# Side-chain edits in a minibinder against CheW

The target was the chemotaxis protein CheW from Alteromonadales, an adaptor that couples bacterial chemoreceptors to the kinase CheA. The site lay mostly along its strands, with neighboring loops and a short helical stretch, and mixed nonpolar side chains with polar groups.

Target sequence: MISELNLQQQKGVKQFLTFIMADEEYGVDILTVQEIRSWEEITVLPNAPEFVKGVINLRGTIVPIIDLRLRFGLPSIEYGPLTVVIVVKIEFEQDSKIIGITVDAVSEVYSISEQDAKAVPSISETNNDDYVAGLVNVGEKMVALIDLQKTMNI

The starting design was a 71-residue minibinder that faced CheW with its first and second helices.

Starting sequence: SVKEKVRELNAVVRLGHELHRQGKLTKKVRQEVLDEFNEILREFKRVAYEEFLERLKREDPEAYKEVMKYQ

Predicted complex (target, then binder):
């Protein structure tokens, strides 16, 4: 379980599922992705914090759905045909959490070498940089790699 | 292979975007695209793990033996 994930992390190349939020491209390690779902499956929770859009029932498990745009202070847009929920499993030292993240569209899966990821310059970014583990140029665009553990530390 | 599964995942994503551009991404078709993506994702994870085990067997046979005790 944990050992299998750690062994896979010894590779110098990882695959990232990239997606669009507020016209910017972000990515997560595809091995953390459990599945993608339609945003129409979200059951809205009326009294939850604003960034919690609701829940989805994943085979009997209630999975909270988080809007990272609100966490990052980004503008949000109305959900559309390309909007999906990316379900991810986040490992912490003593447990794991499964959450869903709404994104504007899935973009691509890239193979990214750890040597190609650049550190995030603290001077050139906002406080949202604390949630970004690295930056990578892919073709003509910049992809911000998300640190899910820091992003979901609430 | 992992490269082949990456190409398959990207093909499904491109298909979904193309259907949307054509105005053909109905609710039913969208669900079919999502189901296909999820199927290939499961295969990707299996293939990625199998390739990791094959590499481990070649490069660290003692670690490979330890991992296989728990399969």
């Amino acid at each position: 379980m944990i050992s299998e994930l750690n062994l896979q992390q010894q590779k110098g190349v990882k695959q990232f599922l990239t997606f669009i939020m507020a016209d910017e491209e972000y990515g997560v390690d595809i091995l953390t992705v459990q599945e993608i779902r339609s945003w129409e499956e979200i059951t809205v929770l009326p009294n939850a914090p604003e960034f919690v859009k609701g829940v989805i029932n994943l085979r009997g498990t209630i999975v909270p759905i988080i809007d990272l745009r609100l966490r990052f202070g980004l503008p949000s847009i109305e959900y559309g045909p390309l909007t999906v929920v990316i379900v991810v499993k986040i490992e912490f030292e003593q447990d794991s959490k499964i959450i869903g993240i709404t994104v504007d569209a899935v973009s691509e899966v890239y193979s990214i070498s750890e040597q190609d990821a650049k550190a995030v310059p603290s001077i050139s970014e906002t406080n949202n940089d604390d949630y970004v583990a690295g930056l990578v140029n892919v073709g003509e665009k910049m992809v911000a790699l998300i640190d899910l553990q820091k992003t979901m530390n609430i | 292979s992992v490269k082949e599964k990456v190409r398959e995942l990207n093909a499904v994503v491109r298909l979904g975007h193309e259907l949307h551009r054509q105005g053909k991404l109905t609710k039913k078709v969208r669900q079919e695209v999502l189901d296909e993506f999820n199927e290939i994702l499961r295969e990707f994870k299996r293939v990625a793990y199998e390739e990791f085990l094959e590499r481990l067997k070649r490069e660290d046979p003692e670690a490979y033996k330890e991992v296989m005790k728990y399969q």

All structures and effects described here were computed, and none was measured by experiment. Each variant was built on the current lead, the best design up to that point, and compared with it.

## 1. Phe44 to Asp

Phe44, in the binder's second helix, rested against target Gln15, Ile30 and Leu31. Changing it to Asp was predicted to weaken binding. The aspartate found no lasting partner, the binder shifted, and its Lys45 lost contact with target Leu31. A short, charged side chain was probably a poor cover for this largely nonpolar patch.

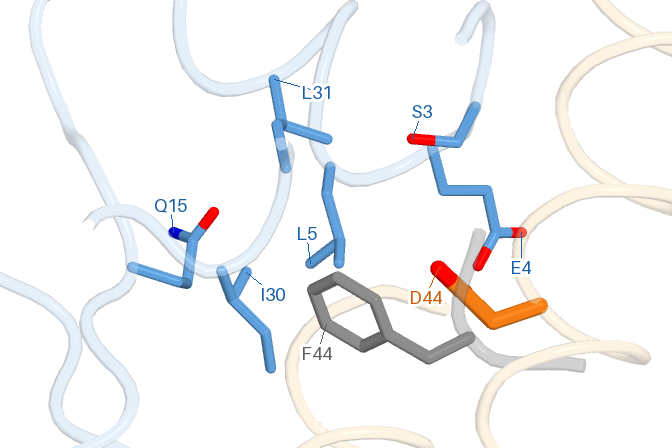
Phe44 to Asp is shown with the old side chain in gray, the new one in orange, and target residues, including Gln15, Ile30 and Leu31, in blue. Only one of the repeated predictions is pictured each time, with dashes for its possible hydrogen bonds; some don't hold up in repeat predictions, and the text doesn't count them.

## 2. Leu25 to Glu and Tyr49 to Ala

Binder Leu25, in the loop between the helices, touched target Pro81, while Tyr49 in the second helix touched target Glu4. With Glu and Ala in their places, the variant ranked lower. The binder could no longer be placed reliably on CheW. Lost packing was a plausible cause, but neither edit could be singled out.

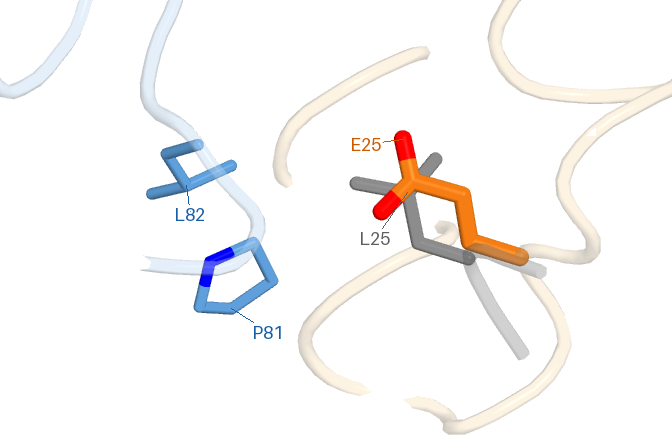
Leu25 to Glu is shown beside target Pro81 and Leu82.

## 3. Gln31 to His and Phe44 to Gln

In the second helix, binder Gln31 only grazed target Ser38 and Glu41, whereas Phe44 covered the patch around target Ile30. The pair of edits was expected to hurt. His31 remained marginal, Gln44 merely brushed target Gln15 and Ile30, and binder Phe37 came away from target Leu17. Losing the aromatic ring seemed the likelier cause, even with an uncharged replacement.

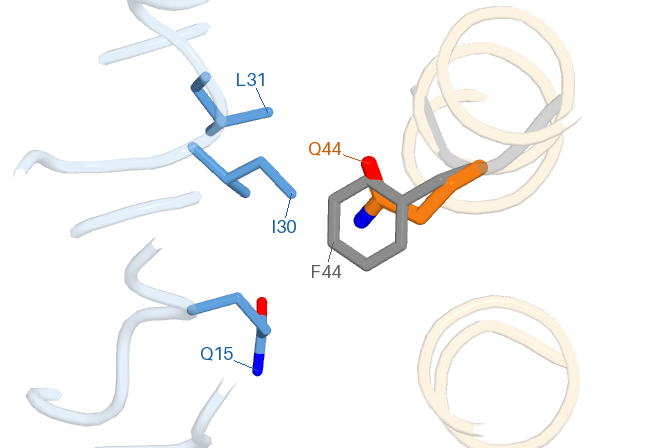
Phe44 to Gln appears with target Gln15, Ile30 and Leu31.

## 4. Asn10 to Ser and Leu34 to Glu

Asn10, in the binder's first helix, lay against target Val109 and hydrogen-bonded to its backbone. Leu34, in the second, sat on target Ile36 and Ser38. This variant scored below the current lead, and its position on the target was uncertain. Serine may have been too short for the backbone bond, or glutamate too costly to shield from water.

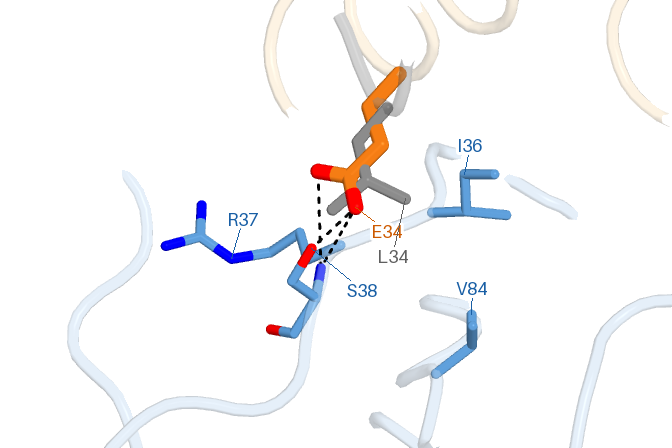
Leu34 to Glu is drawn with target Ile36, Arg37, Ser38 and Val84.

## 5. Leu41 to Arg and Phe44 to Tyr

Binder Leu41 contacted target Ile30 and Val33, a helical turn from where Phe44 met target Gln15, Ile30 and Leu31. The calculation disfavored the combined edits. Yet Arg41 hydrogen-bonded to the backbone of target Val33 and Gln34, and Tyr44 kept the ring's contacts while adding a hydrogen bond to Gln15. The new bonds perhaps failed to repay the cost of bringing polar groups onto a nonpolar surface.

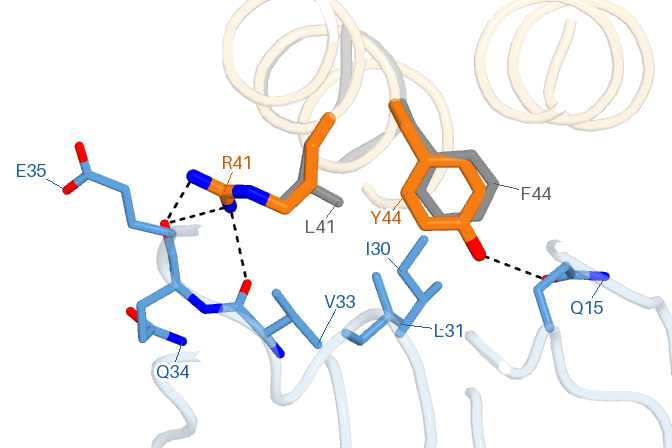
Leu41 to Arg and Phe44 to Tyr are shown near target Gln15, Ile30, Leu31, Val33 and Gln34.

## 6. Val13 to Ile and Gln31 to Asn

Binder Val13, in the first helix, leaned on target Val106, and Gln31 skimmed target Ser38 and Glu41. The variant ranked higher and became the current lead, carrying both edits forward. Ile13 kept Val106 and also reached target Glu108, while Asn31 only brushed Ser38. Isoleucine's extra carbon may have filled space against the strand, although this variant did not separate the edits.

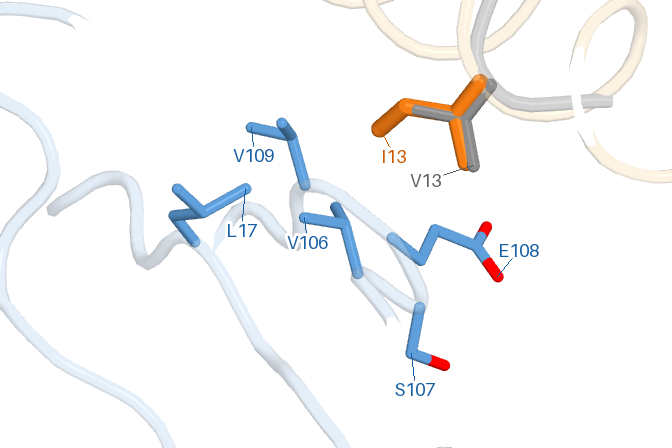
Val13 to Ile appears with target Leu17 and Val106 through Val109.

## 7. Phe52 to Leu and Asp60 to Lys

In the current lead, neither Phe52, late in the second helix, nor Asp60, in a loop beyond it, touched CheW consistently. Editing them was predicted to weaken binding. Leu52 still had no regular partner, and Lys60 gained a contact with target Leu5. The contacts did not explain the decline.

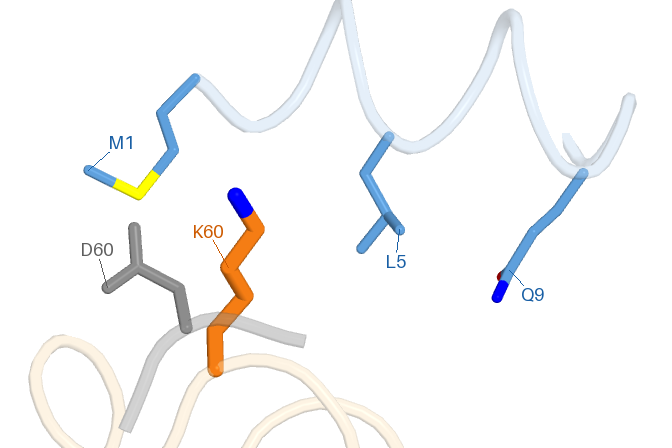
Asp60 to Lys is shown with target Met1, Leu5 and Gln9.

## 8. Leu34 to Arg and Asp60 to Asn

Binder Leu34 now lay across target Ile36, Arg37 and Ser38, while Asp60 had no lasting contact. This variant scored far below the current lead. Arg34 touched the same residues as the leucine, Asn60 stayed free, and binder Lys27 lost its packing against target Glu40. A positive charge beside the target's Arg37 and nonpolar Ile36 was a likely liability. Both charged replacements at position 34 had fared poorly, though each came with another edit.

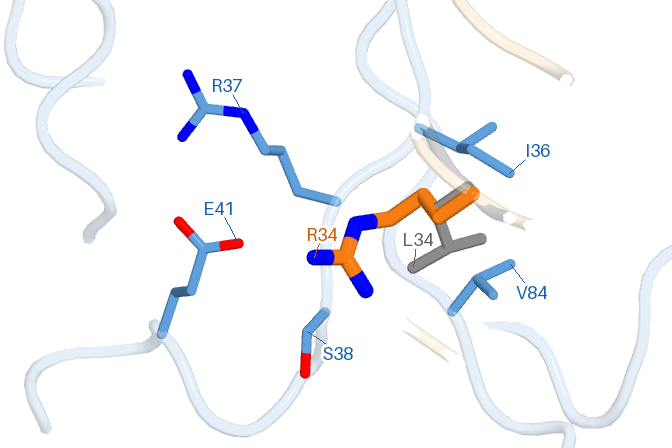
Leu34 to Arg is drawn among target Ile36, Arg37, Ser38, Glu41 and Val84.

## 9. Phe37 to Tyr

Phe37, midway along the binder's second helix, pressed against target Leu17 and Ile36. Adding a hydroxyl to its ring was predicted to strengthen binding, and Tyr37 joined the current lead. It retained Ile36 but not Leu17, and binder Arg30 regained a hydrogen bond to the backbone of target Pro81. The gain belonged to this edit alone. Since the hydroxyl showed no bond to the target, a small adjustment in seating may have been responsible.

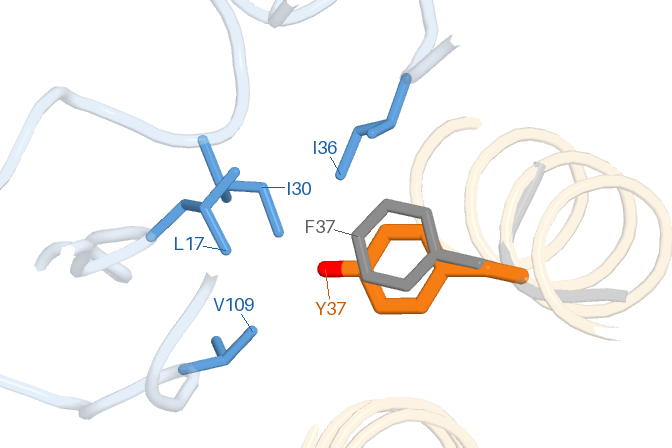
Phe37 to Tyr appears with target Leu17, Ile30, Ile36 and Val109.

## 10. Asn38 to Ser and Arg55 to His

In the second helix, binder Asn38 lay against target Glu35 and hydrogen-bonded to the backbone of target Ile36, while Arg55 just reached target Gln8. The variant ranked far lower. The new serine preserved the backbone bond but lost Glu35, and His55 made no stable contact. Asparagine's longer reach along the strand may have mattered, although these modest changes did not fully account for so large a drop.

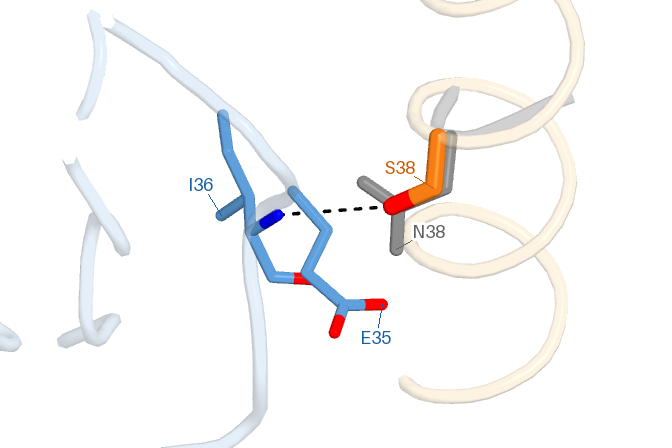
Asn38 to Ser is shown beside target Glu35 and Ile36.

## 11. Lys3 to Met and Arg30 to Trp

Lys3, early in the binder's first helix, had no regular partner. Arg30, in the second, formed a salt bridge with target Glu40 and a hydrogen bond to the backbone of target Pro81. The calculation favored this variant, and both edits entered the current lead.

Trp30 exchanged those polar links for packing against target Leu82 and Val84, while Met3 grazed target Gln15 and Ser111. Binder Asn31 gained a hydrogen bond to target Ser38 and Tyr37 reached target Leu17, though Lys27 slipped off target Glu40. Covering nonpolar surface with a broad ring was the likeliest benefit, but a contribution from Met3 could not be excluded.

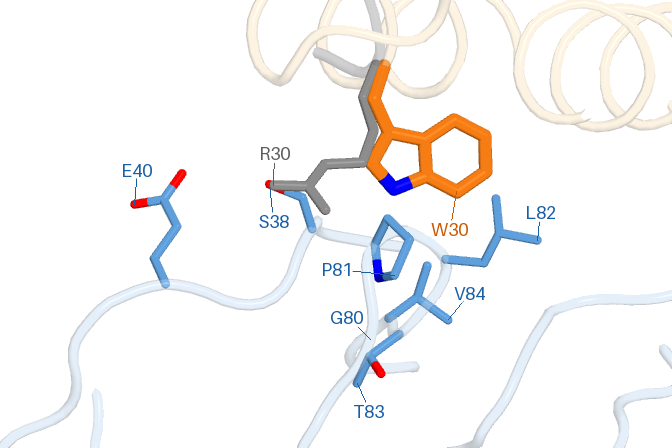
Arg30 to Trp is drawn with target Ser38, Glu40 and Gly80 through Val84.

## 12. Val2 to Glu

Binder Val2, at the tip of the first helix, touched target Gln15. With Glu there, the variant ranked about level with the current lead and was not kept. Glu2 formed a salt bridge with target Lys11, while binder Val6 took up contact with Gln15. Water competes well for exposed charges, which may explain why the bridge added nothing evident.

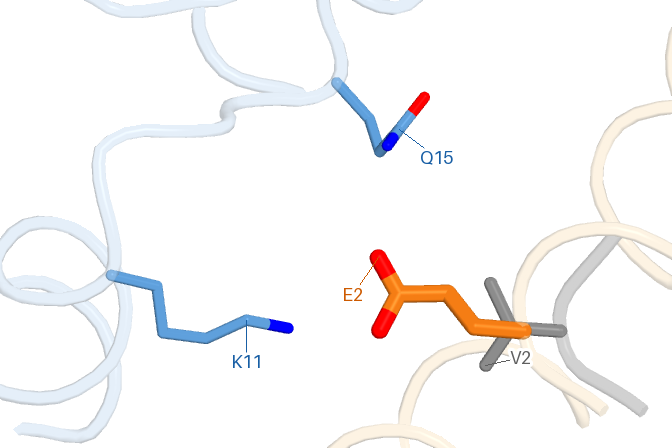
Val2 to Glu appears with target Lys11 and Gln15.

## 13. Asn31 to Asp and Lys45 to Gln

Binder Asn31 hydrogen-bonded to target Ser38. Farther along the second helix, Lys45 rested on target Leu31 and bonded to the backbone of target Val33. Predicted binding was essentially unchanged, so the current lead stood. Both replacements preserved the hydrogen bonds, Gln45 gave up Leu31, and binder Lys27 gained a bond to target Ser38. Keeping the polar links seemed to matter more than keeping the charges.

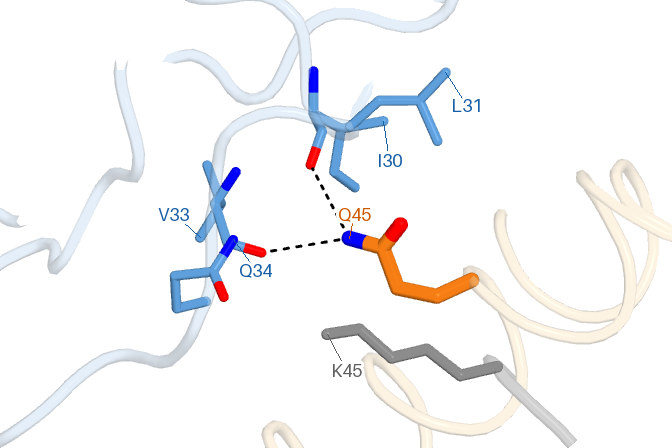
Lys45 to Gln is shown with target Ile30, Leu31, Val33 and Gln34.

## 14. Tyr37 to Arg and Phe44 to Val

Binder Tyr37 covered target Leu17 and Ile36, and Phe44 covered target Gln15, Ile30 and Leu31. Replacing both rings was expected to hurt. The new arginine only skimmed target Val84 and Val106, Val44 held just Ile30, and binder Asn31 lost its bond to target Ser38. New contacts farther along the helix apparently could not make up for the lost aromatic packing.

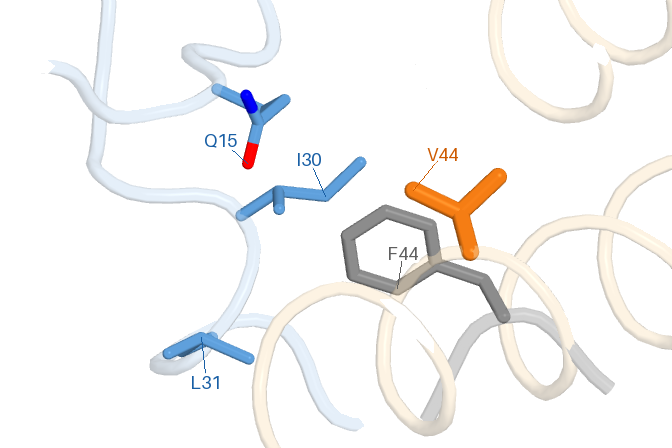
Phe44 to Val is drawn beside target Gln15, Ile30 and Leu31.

## 15. Leu41 to Phe and Lys45 to Ser

Binder Leu41 sat against target Ile30 and Val33, next to where Lys45 met target Leu31 and the Val33 backbone. The variant scored below the current lead. Phe41 kept leucine's contacts and added target Gln34, but Ser45 lost touch with CheW, and binder Tyr37 left target Leu17. Serine may have been too short, the ring too bulky, or both.

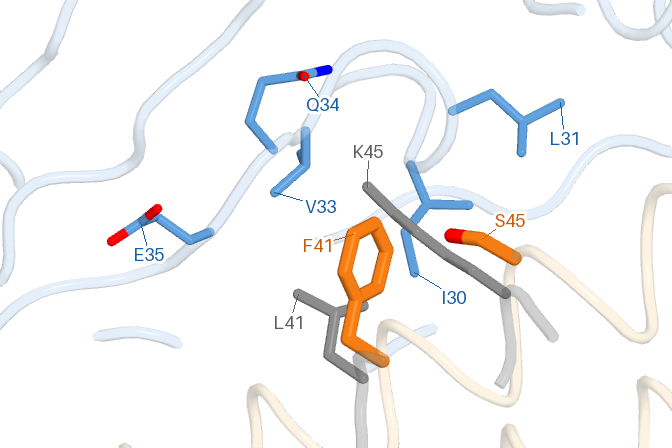
Leu41 to Phe and Lys45 to Ser appear with target Ile30, Leu31 and Val33 through Glu35.

## 16. Asn31 to Gln

Binder Asn31, hydrogen-bonded to target Ser38, was returned to the original Gln. The variant scored about the same, and Asn31 stayed. Glutamine made the same bond, so either amide appeared adequate. This hinted that Ile13 had supplied the gain in variant 6, although the surrounding residues had since changed.

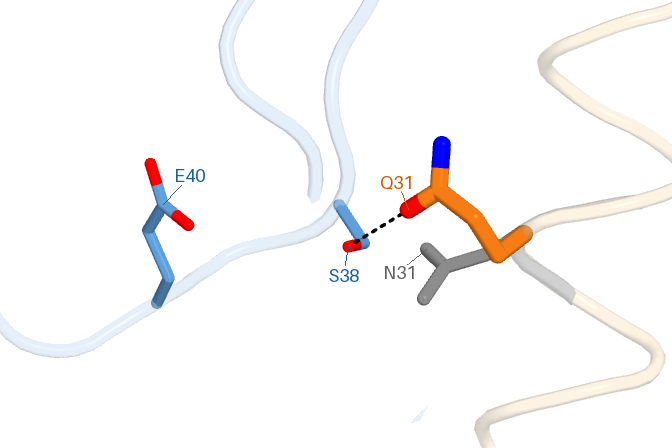
Asn31 to Gln is shown with target Ser38 and Glu40.

## What the predictions favored

The best design was variant 11, which ranked far above the start and had a confidently predicted interface. It carried Lys3 to Met, Val13 to Ile, Arg30 to Trp, Gln31 to Asn and Phe37 to Tyr.

Final sequence: SVMEKVRELNAVIRLGHELHRQGKLTKKVWNEVLDEYNEILREFKRVAYEEFLERLKREDPEAYKEVMKYQ

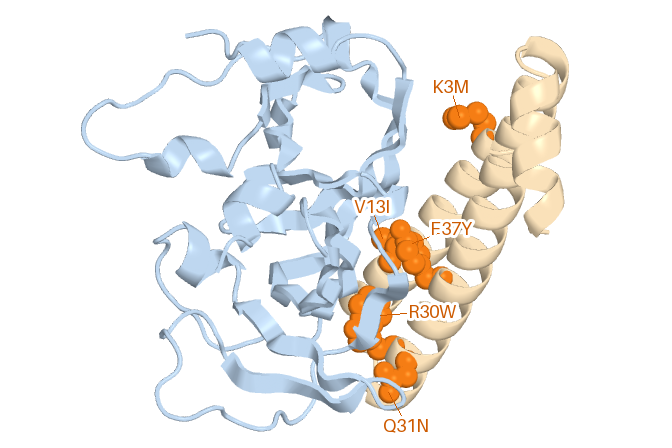
The whole final complex is shown with CheW in pale blue, the binder in pale orange, and side chains that differ from the start as orange spheres.

The predictions favored a nonpolar stripe along the binder's second helix. It comprised Trp30 over target Leu82 and Val84, Leu34 across the strand at target Arg37 and Ser38, Tyr37 against target Leu17 and Ile36, and Leu41 and Phe44 around target Ile30. On the first helix, the preferred design set Ile13 against target Val106.

Beside that stripe, the calculation favored polar side chains able to reach the target's backbone: binder Asn10 to Val109, Asn38 to Ile36, and Lys or Gln at position 45 to Val33. Binder position 31 accepted Asn, Gln or Asp as a partner for target Ser38, and position 2 accepted Val or Glu.

The predictions argued against charges at binder positions 34, 37, 41 and 44, against Phe at 41, and against shortening 10, 38 or 45 to Ser. Every variant that replaced Phe44 ranked lower. Apart from Phe44 to Asp, these warnings came from paired edits and so remained inferences. Overall, CheW was predicted to prefer well-fitted nonpolar cover bordered by backbone hydrogen bonds, and extra polar bonds were no guarantee of a higher rank.